Mutations in a nanobody directed at a universally conserved protein of the TACK archaea

A phenylalanine in a loop between two helices marks the site studied here. The target is a universally conserved protein from the TACK group, possibly a single domain of it, and the binder is a 126-residue nanobody. Nothing here is measured; all structures and outcomes are computed.

Target sequence: MEKRLRLPPRIKVLEALSAIADGRVRREGDHYVIVSSDGSRSYTVYLDEAKGLVYSNDNGTVYRGYVGYPIMAVLMMLGLLSFSKELSEGLRGIPWRELNEKYKNYSMVMDIIRRRIGEDKWPLYEKFIDEVLGELRKLNLRLMDKK

Starting nanobody: QVQLQESGGGLVQAGGSLRLSCAASGGTSLIAAMAWFRQAPGKAREFAAGILIASGITDYEDSVKGRFTISRDNAKNTMYLQMNSLKPEDTAVYYCAAAEYVRAGGLWREENYDYWGKGTQVTVSS

Here is the predicted structure of the unmutated complex.
Amino acid sequence: MEKRLRLPPRIKVLEALSAIADGRVRREGDHYVIVSSDGSRSYTVYLDEAKGLVYSNDNGTVYRGYVGYPIMAVLMMLGLLSFSKELSEGLRGIPWRELNEKYKNYSMVMDIIRRRIGEDKWPLYEKFIDEVLGELRKLNLRLMDKK
Amino acid sequence: QVQLQESGGGLVQAGGSLRLSCAASGGTSLIAAMAWFRQAPGKAREFAAGILIASGITDYEDSVKGRFTISRDNAKNTMYLQMNSLKPEDTAVYYCAAAEYVRAGGLWREENYDYWGKGTQVTVSS
């Protein structure tokens, strides 16, 4: 049985929305390529929807065993996870790699994003995150055995 | 505010074809999905065809698969429904709809659509 991927940190749901809003996700034949927020990295995602198998080479998926944001971005593009165009637009242009490397603390980066979004809209993002995490739990994704 | 305007409806003989258009205007940058719904006389409105804007993925109600094709011109913010091999059972008012939020697997769900056109009548005679 292939290894089940864990649920990601909450901030990674926002990173996935941001990747779509920035236009950093593209299809290349039978897989997808996701470019990092600063353009320095690219990630490859393969999906076997029928078997619930996924591959990605992002650090979260490879080293932490959770559903990384490149996987979530692909699933949102395919209609397999919920997607809000309005919420995604609020996350355009965020320098995720710079923030994550500078602070090395998801809670601190999340506070920065919360202040950017504002108190009136932030509850909409929290509800969206909860919804996506619930959908991911039901999908029961497993890591593809790439050789 | 998003506004949707349907056109291309009319009277056609069974076996014929029609092409419906839906022009979107206003705040169209927030649209995540568009769809065609139809309502026959005395019946509930039902999903006919839909498209996810970001991916271009389409879905169809079973009775129209193979006969109807949904497409979109991003430059013109216009969605089309090509209807071929029309049957009298296709007689309905056809509505264009748009959504800003699409739940997983929810393209066919009428409740996901925030904006609606006024509809265009399609009548298929025998």
């Amino acid at each position: 049985m292939e290894k089940r991927l864990r649920l990601p940190p909450r901030i990674k749901v926002l990173e996935a929305l941001s990747a779509i809003a920035d236009g950093r996700v593209r299809r290349e034949g039978d897989h997808y390529v996701i470019v990092s927020s600063d353009g320095s990295r690219s990630y490859t995602v393969y999906l076997d929807e029928a078997k619930g198998l996924v591959y990605s080479n992002d650090n979260g998926t490879v080293y932490r065993g959770y559903v990384g944001y490149p996987i979530m971005a692909v699933l949102m593009m395919l209609g397999l996870l919920s997607f809000s165009k309005e919420l995604s637009e609020g996350l355009r242009g965020i320098p995720w790699r710079e923030l994550n490397e500078k602070y090395k603390n998801y809670s601190m980066v999340m506070d920065i994003i919360r202040r950017r979004i504002g108190e009136d809209k932030w509850p909409l993002y929290e509800k969206f995150i909860d919804e996506v995490l619930g959908e991911l739990r039901k999908l029961n994704l497993r890591l593809m055995d790439k050789k | 505010q998003v506004q949707l305007q349907e056109s291309g409806g009319g009277l056609v003989q069974a076996g014929g074809s029609l092409r419906l258009s839906c022009a979107a205007s206003g705040g169209t940058s927030l649209i995540a999905a568009m769809a065609w719904f139809r309502q026959a006389p005395g019946k509930a409105r039902e999903f006919a065809a839909g498209i996810l804007i970001a991916s271009g993925i389409t879905d169809y109600e079973d009775s129209v698969k193979g006969r109807f094709t949904i497409s979109r011109d991003n430059a013109k913010n216009t969605m089309y429904l090509q209807m071929n091999s029309l049957k009298p059972e296709d007689t309905a008012v056809y509505y264009c709809a748009a959504a800003e939020y699409v739940r997983a697997g929810g393209l066919w769900r009428e409740e996901n659509y925030d904006y609606w056109g006024k509809g265009t009548q399609v009548t298929v005679s025998s």

Numbering runs sequentially along each chain and follows no antibody scheme. In the starting model, the binder's CDR3 lies along the target from Gly79 to Lys85, flanking that phenylalanine, Phe83, and reaches Phe128, Glu131 and Glu135 on a helix. CDR2 meets the target's Met77 and Leu78, and CDR1 meets its Phe83 and Glu86. Each variant is made from the running best, initially the starting nanobody, and compared with it.

1. For the A32S/L52F variant, predicted affinity relative to the running best falls sharply. The binder's Ala32, in CDR1, rests against the target's Phe83, while Leu52, in CDR2, only grazes the target's Met77, Leu78 and Gly79. The variant cannot be placed reliably. A hydroxyl may suit the aromatic ring poorly, or phenylalanine may be too bulky, but the effects cannot be separated. Both mutations are dropped.

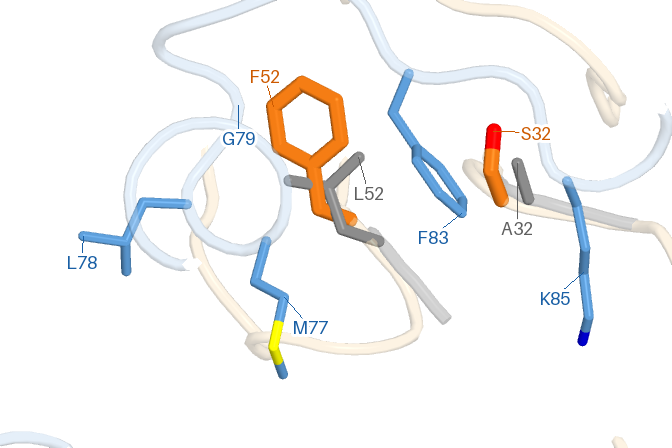
L52F and A32S near the target's Met77, Leu78, Gly79, Phe83 and Lys85, with old side chains gray, new ones orange and target residues blue. Each close-up shows one of several predicted models, with close polar atoms joined by dashes; only those that persist from model to model count as bonds in the text.

2. Modelled engagement of the target by the A104H variant wanes greatly. Ala104, in CDR3, nestles against the target's Leu80, Leu81 and Glu135, and its backbone hydrogen-bonds to Ser82. With histidine, no credible complex emerges, suggesting that the space accommodates a methyl group but not a ring. Alanine stays.

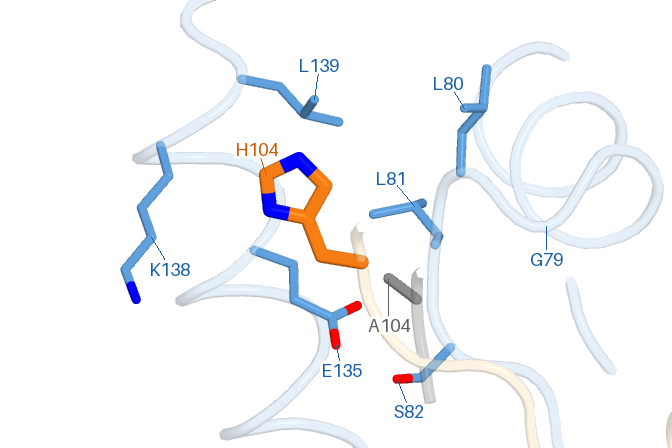
A104H beside the target's Gly79 to Ser82, Glu135, Lys138 and Leu139.

3. Predicted affinity for the S29P/S55R variant goes down steeply. The binder's Ser29, in CDR1, brushes the target's Lys85, and Ser55, in CDR2, touches the target's Met77 and hydrogen-bonds to its backbone. The variant's position is uncertain. Arginine could crowd this close approach, or proline could distort CDR1. Neither is kept.

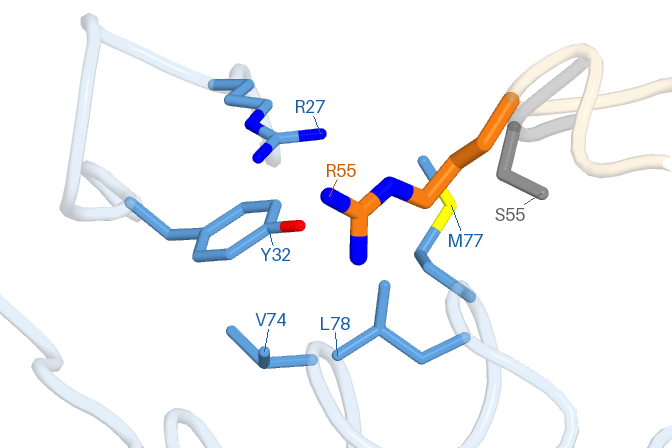
S55R, with the variant laid onto the earlier design's pose, near the target's Arg27, Tyr32, Val74, Met77 and Leu78.

4. Once A54L/L107R is in the sequence, affinity is expected to be much higher. In CDR2, Ala54 hardly reaches the target's Met77, whereas leucine lies against Ile20, Met77 and Phe83, a hydrophobic patch well matched to it. In CDR3, Leu107 has no lasting contact, whereas arginine hydrogen-bonds to the backbone of the target's Leu78 and leans on Gly79. The binder's Gly105 loses its backbone hydrogen bond to Gly79. Either mutation may contribute, and the pair becomes the running best.

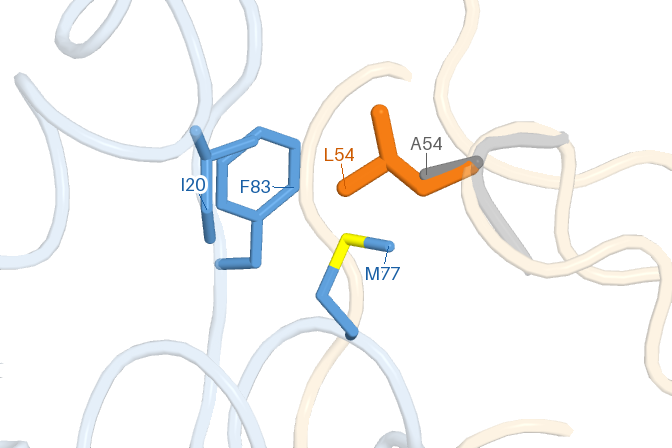
A54L with the target's Ile20, Met77 and Phe83.

5. The binder bearing S55H/Y101E is predicted to stick to the target far less well than the running best. Ser55 hydrogen-bonds to the backbone of the target's Met77. Tyr101, in CDR3, covers the target's Ser82, Ser84, Phe128 and Glu131, and hydrogen-bonds to the last. No dependable arrangement is found for the variant. Glutamate would replace the ring with a negative charge near Glu131, and histidine may be too large at 55. Both are discarded.

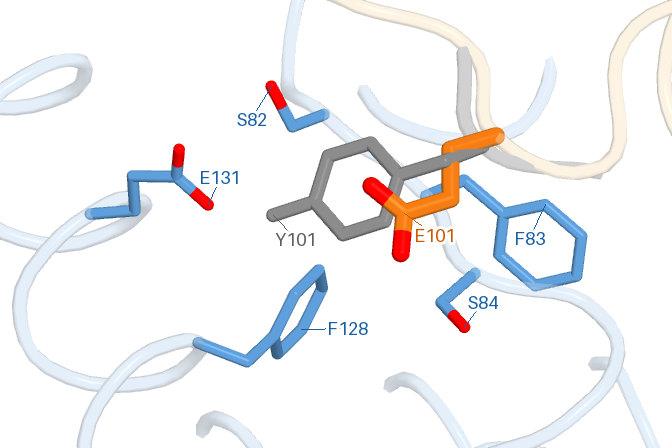
Y101E among the target's Ser82, Phe83, Ser84, Phe128 and Glu131.

6. In terms of predicted binding, I57V makes the binder superior to the running best. Ile57, in CDR2, sits against the target's Leu78, which the shorter valine only skims. The lighter contact does not explain the gain. Val57 is carried forward.

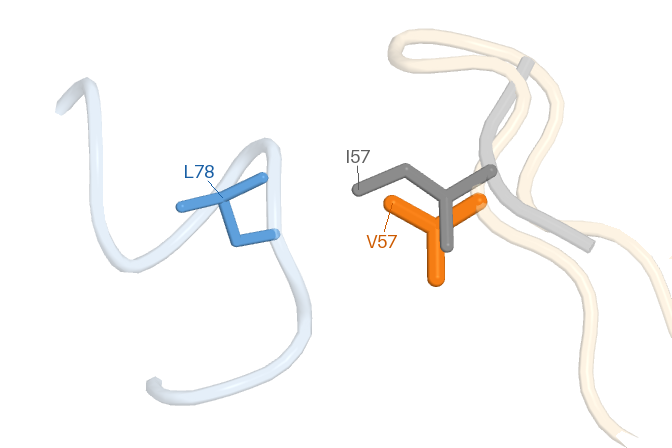
I57V next to the target's Leu78.

7. For the E100Y/Y101I/A104K variant, computed affinity relative to the running best falls sharply. All three positions are in CDR3. Glu100 pairs its backbone with the target's Lys85, though its charge lies near Glu86. Tyr101 spans the target's Phe128 and Glu131, and Ala104 abuts Leu80 and Leu81. The variant has no trustworthy placement. Lysine probably overfills position 104, as histidine appears to, but the other mutations may also matter. None is retained.

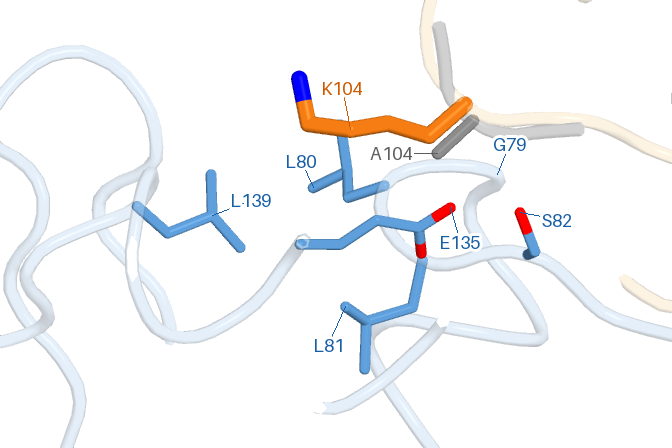
A104K beside the target's Gly79 to Ser82, Glu135 and Leu139.

8. Modelled engagement by the L54E/R103N variant persists essentially unchanged. Glu54 keeps leucine's contacts with the target's Ile20, Met77 and Phe83 and adds a salt bridge to Lys85. In CDR3, Asn103 gives up arginine's salt bridge to the target's Glu131 and merely brushes Ser82. The binder's Val102 gains a backbone hydrogen bond to Ser82, while Tyr101 loses its close fit against Glu131. Gains and losses may cancel, and the running best stands.

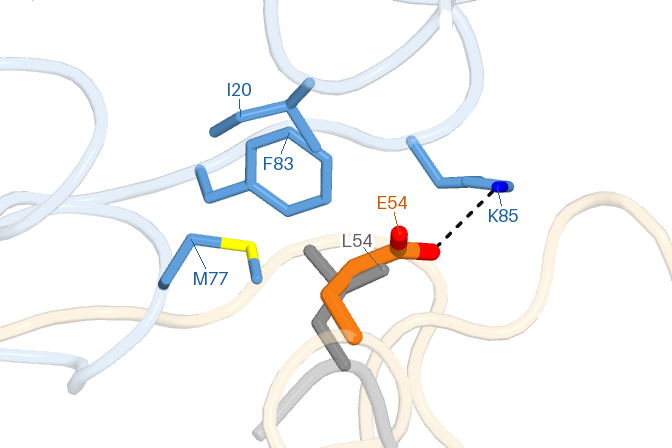
L54E with the target's Ile20, Met77, Phe83 and Lys85.

9. Predicted affinity for the L54S/V102W variant goes down. Ser54 loses the target's Ile20 and scarcely reaches Met77 and Phe83. In CDR3, Trp102 preserves valine's backbone pairing with Phe83, adds contact with the target's Gly79 and Ser82, and hydrogen-bonds to the Gly79 backbone. Elsewhere, the binder's Leu30 leaves Lys85, Tyr101 leaves Ser82, and Arg107 loses its bond to Leu78. Uncovering the hydrophobic patch is a plausible cost, although tryptophan may also displace its neighbours. Neither mutation is kept.

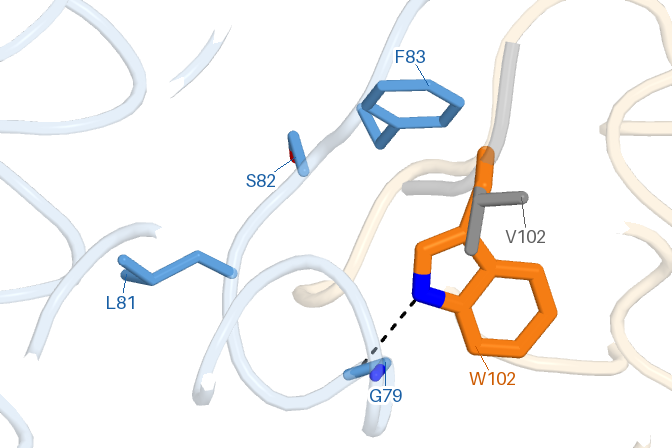
V102W near the target's Gly79, Leu81, Ser82 and Phe83.

10. Once L54W/Y101W/R103Y is in the sequence, affinity is expected to be much lower. The mutations replace the leucine on the target's hydrophobic patch, along with the tyrosine and arginine that bond to its Glu131. No convincing complex results. Added bulk and lost polar bonds are both possible causes, and all three are dropped.

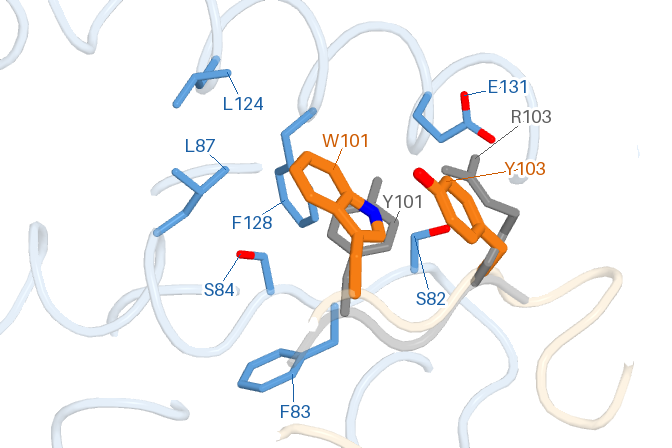
Y101W and R103Y near the target's Ser82 to Ser84, Leu87, Leu124, Phe128 and Glu131.

11. The binder bearing G106S is predicted to stick about as well as the running best. Neither glycine nor serine at this CDR3 position makes persistent contact with the target, which presumably explains the tolerance. The running best is unchanged.

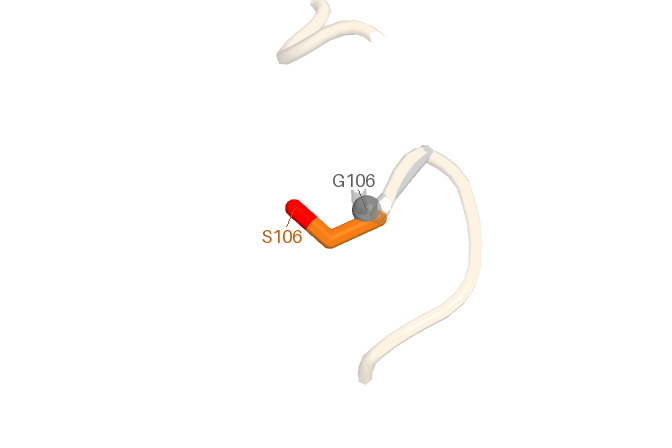
G106S, with no target residue close enough to be drawn.

12. In terms of predicted binding, S55A/E100S/G106S makes the binder superior to the running best. Ala55 stays against the target's Met77 without serine's hydrogen bond. Ser100 keeps the backbone pairing with the target's Lys85 and removes the negative charge near Glu86, while Ser106 makes no stable contact. The binder's Val57 settles against Leu78, but Leu52 and Arg107 lose their contacts with that residue, and Leu30 leaves Lys85. Since G106S alone is neutral, relief of repulsion at 100 or a better fit at 55 is the likelier cause. All three are carried forward.

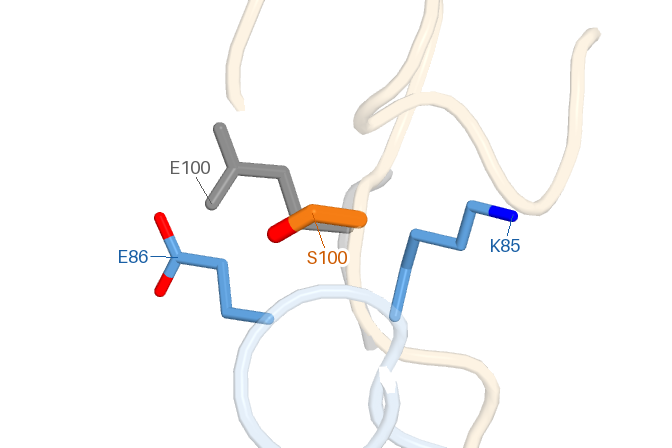
E100S beside the target's Lys85 and Glu86.

13. For the L30G/A55S/S106G variant, predicted affinity relative to the running best falls. In CDR1, Leu30 lies against the target's Glu86, whereas glycine only skims Lys85. Ser55 restores the hydrogen bond to the target's Met77, and position 106 remains out of contact. The binder's Leu52 and Arg107 regain Leu78 as Val57 loses it. The restored bonds do not rescue the variant, and the loss may stem from removing leucine or from reversing S55A. The running best stands.

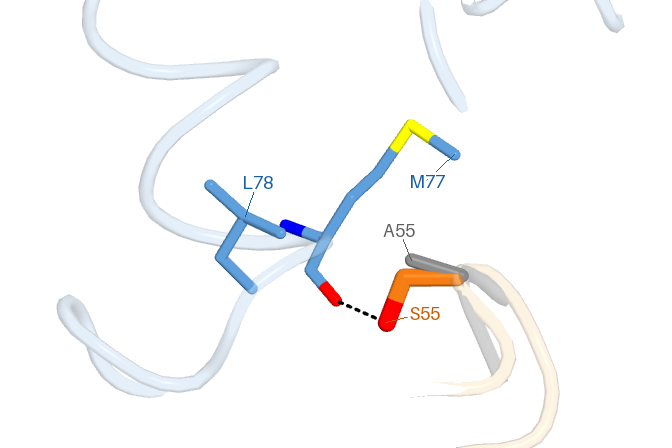
A55S next to the target's Met77 and Leu78.

14. Modelled engagement by the L30V/L54R variant wanes greatly. Val30 loses the target's Glu86 and just reaches Lys85. Arg54 touches the target's Ile20 and hydrogen-bonds to its backbone, but abandons Met77 and Phe83 and brings positive charge near Lys85. The binder's Arg107 regains its bond to Leu78. Charge may matter, since glutamate at 54 pairs with that lysine, although shortening Leu30 could contribute. Both mutations are discarded.

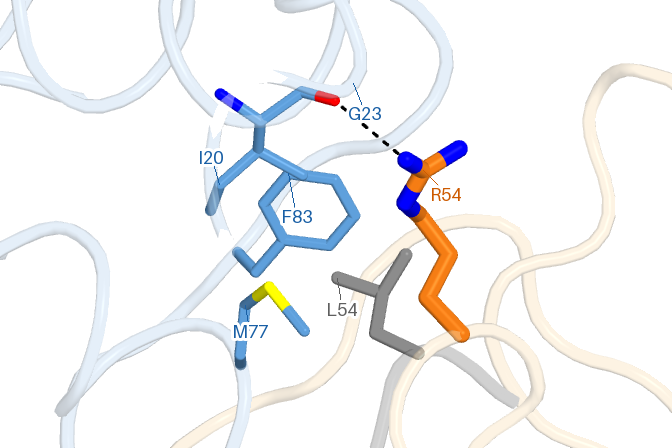
L54R with the target's Ile20, Gly23, Met77 and Phe83.

15. Predicted affinity for the V57T/S100R/Y101F variant goes down steeply. Thr57 holds the target's Leu78 more loosely than valine does, and the binder's Ala55 leaves Met77. Arg100 keeps the backbone pairing with Lys85 and adds a salt bridge to the target's Glu86. Phe101 retains the ring contacts and adds the target's Phe83, but lacks the hydroxyl that bonds to Glu131. The lost bond and loosened CDR2 may outweigh the new salt bridge. None is retained.

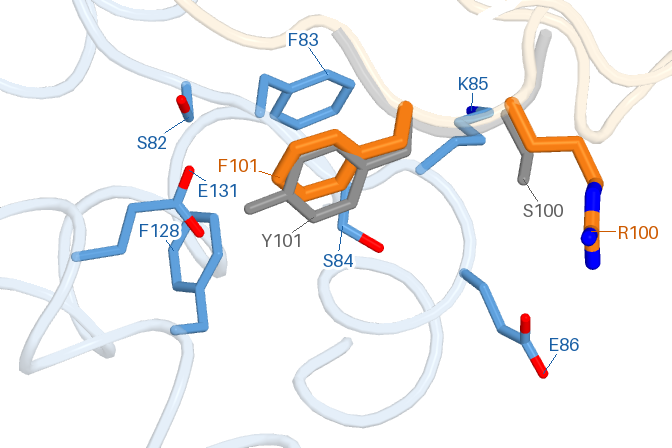
Y101F and S100R near the target's Ser82 to Glu86, Phe128 and Glu131.

16. Once V102A is in the sequence, affinity is expected to be much lower. Alanine preserves the backbone pairing with the target's Phe83, and the binder's Arg107 gains a hydrogen bond to the Gly79 backbone, so the contacts do not explain the drop. Valine's branched side chain may help hold CDR3 in shape. Val102 stays.

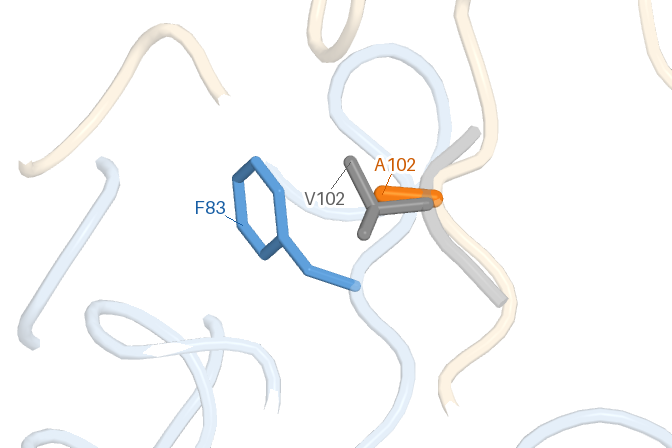
V102A beside the target's Phe83.

The best design overall is variant 12, which carries A54L/S55A/I57V/E100S/G106S/L107R. Its interface is modelled with confidence, and it is predicted to bind far better than the starting nanobody.

Final nanobody: QVQLQESGGGLVQAGGSLRLSCAASGGTSLIAAMAWFRQAPGKAREFAAGILILAGVTDYEDSVKGRFTISRDNAKNTMYLQMNSLKPEDTAVYYCAAASYVRAGSRWREENYDYWGKGTQVTVSS

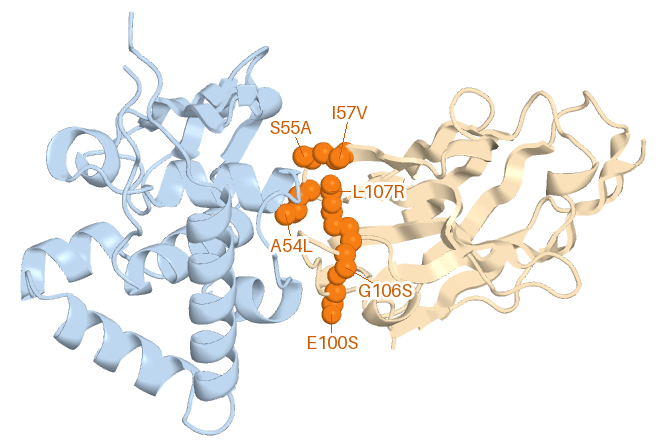
The whole final complex, with the target pale blue, the binder pale orange and side chains that differ from the start as orange spheres.

For this target, the predictions favor a CDR3 whose backbone bonds to the target's Lys85, Phe83 and Ser82 through binder positions 100, 102 and 104. The single mutations support valine over alanine at 102, alanine over histidine at 104 and valine over isoleucine at 57, with glycine or serine equally acceptable at 106.

The remaining preferences are inferred from combined mutations. They favor tyrosine at 101, with its ring on the target's Phe128 and its hydroxyl at Glu131, and a small uncharged residue at 100. Position 54 should cover the target's Ile20, Met77 and Phe83, as leucine does, though glutamate also appears workable. The best design keeps Leu30 against the target's Glu86, Ala32 against Phe83, Ala55 against Met77 and Arg107 against Gly79. Its Arg103 pairs with Glu131 but may be replaceable. The predictions discourage bulky residues at 55 and 104, arginine or very short side chains at 54, shortening Leu30 and replacing Tyr101. An added hydrogen bond or salt bridge does not by itself signal a better design.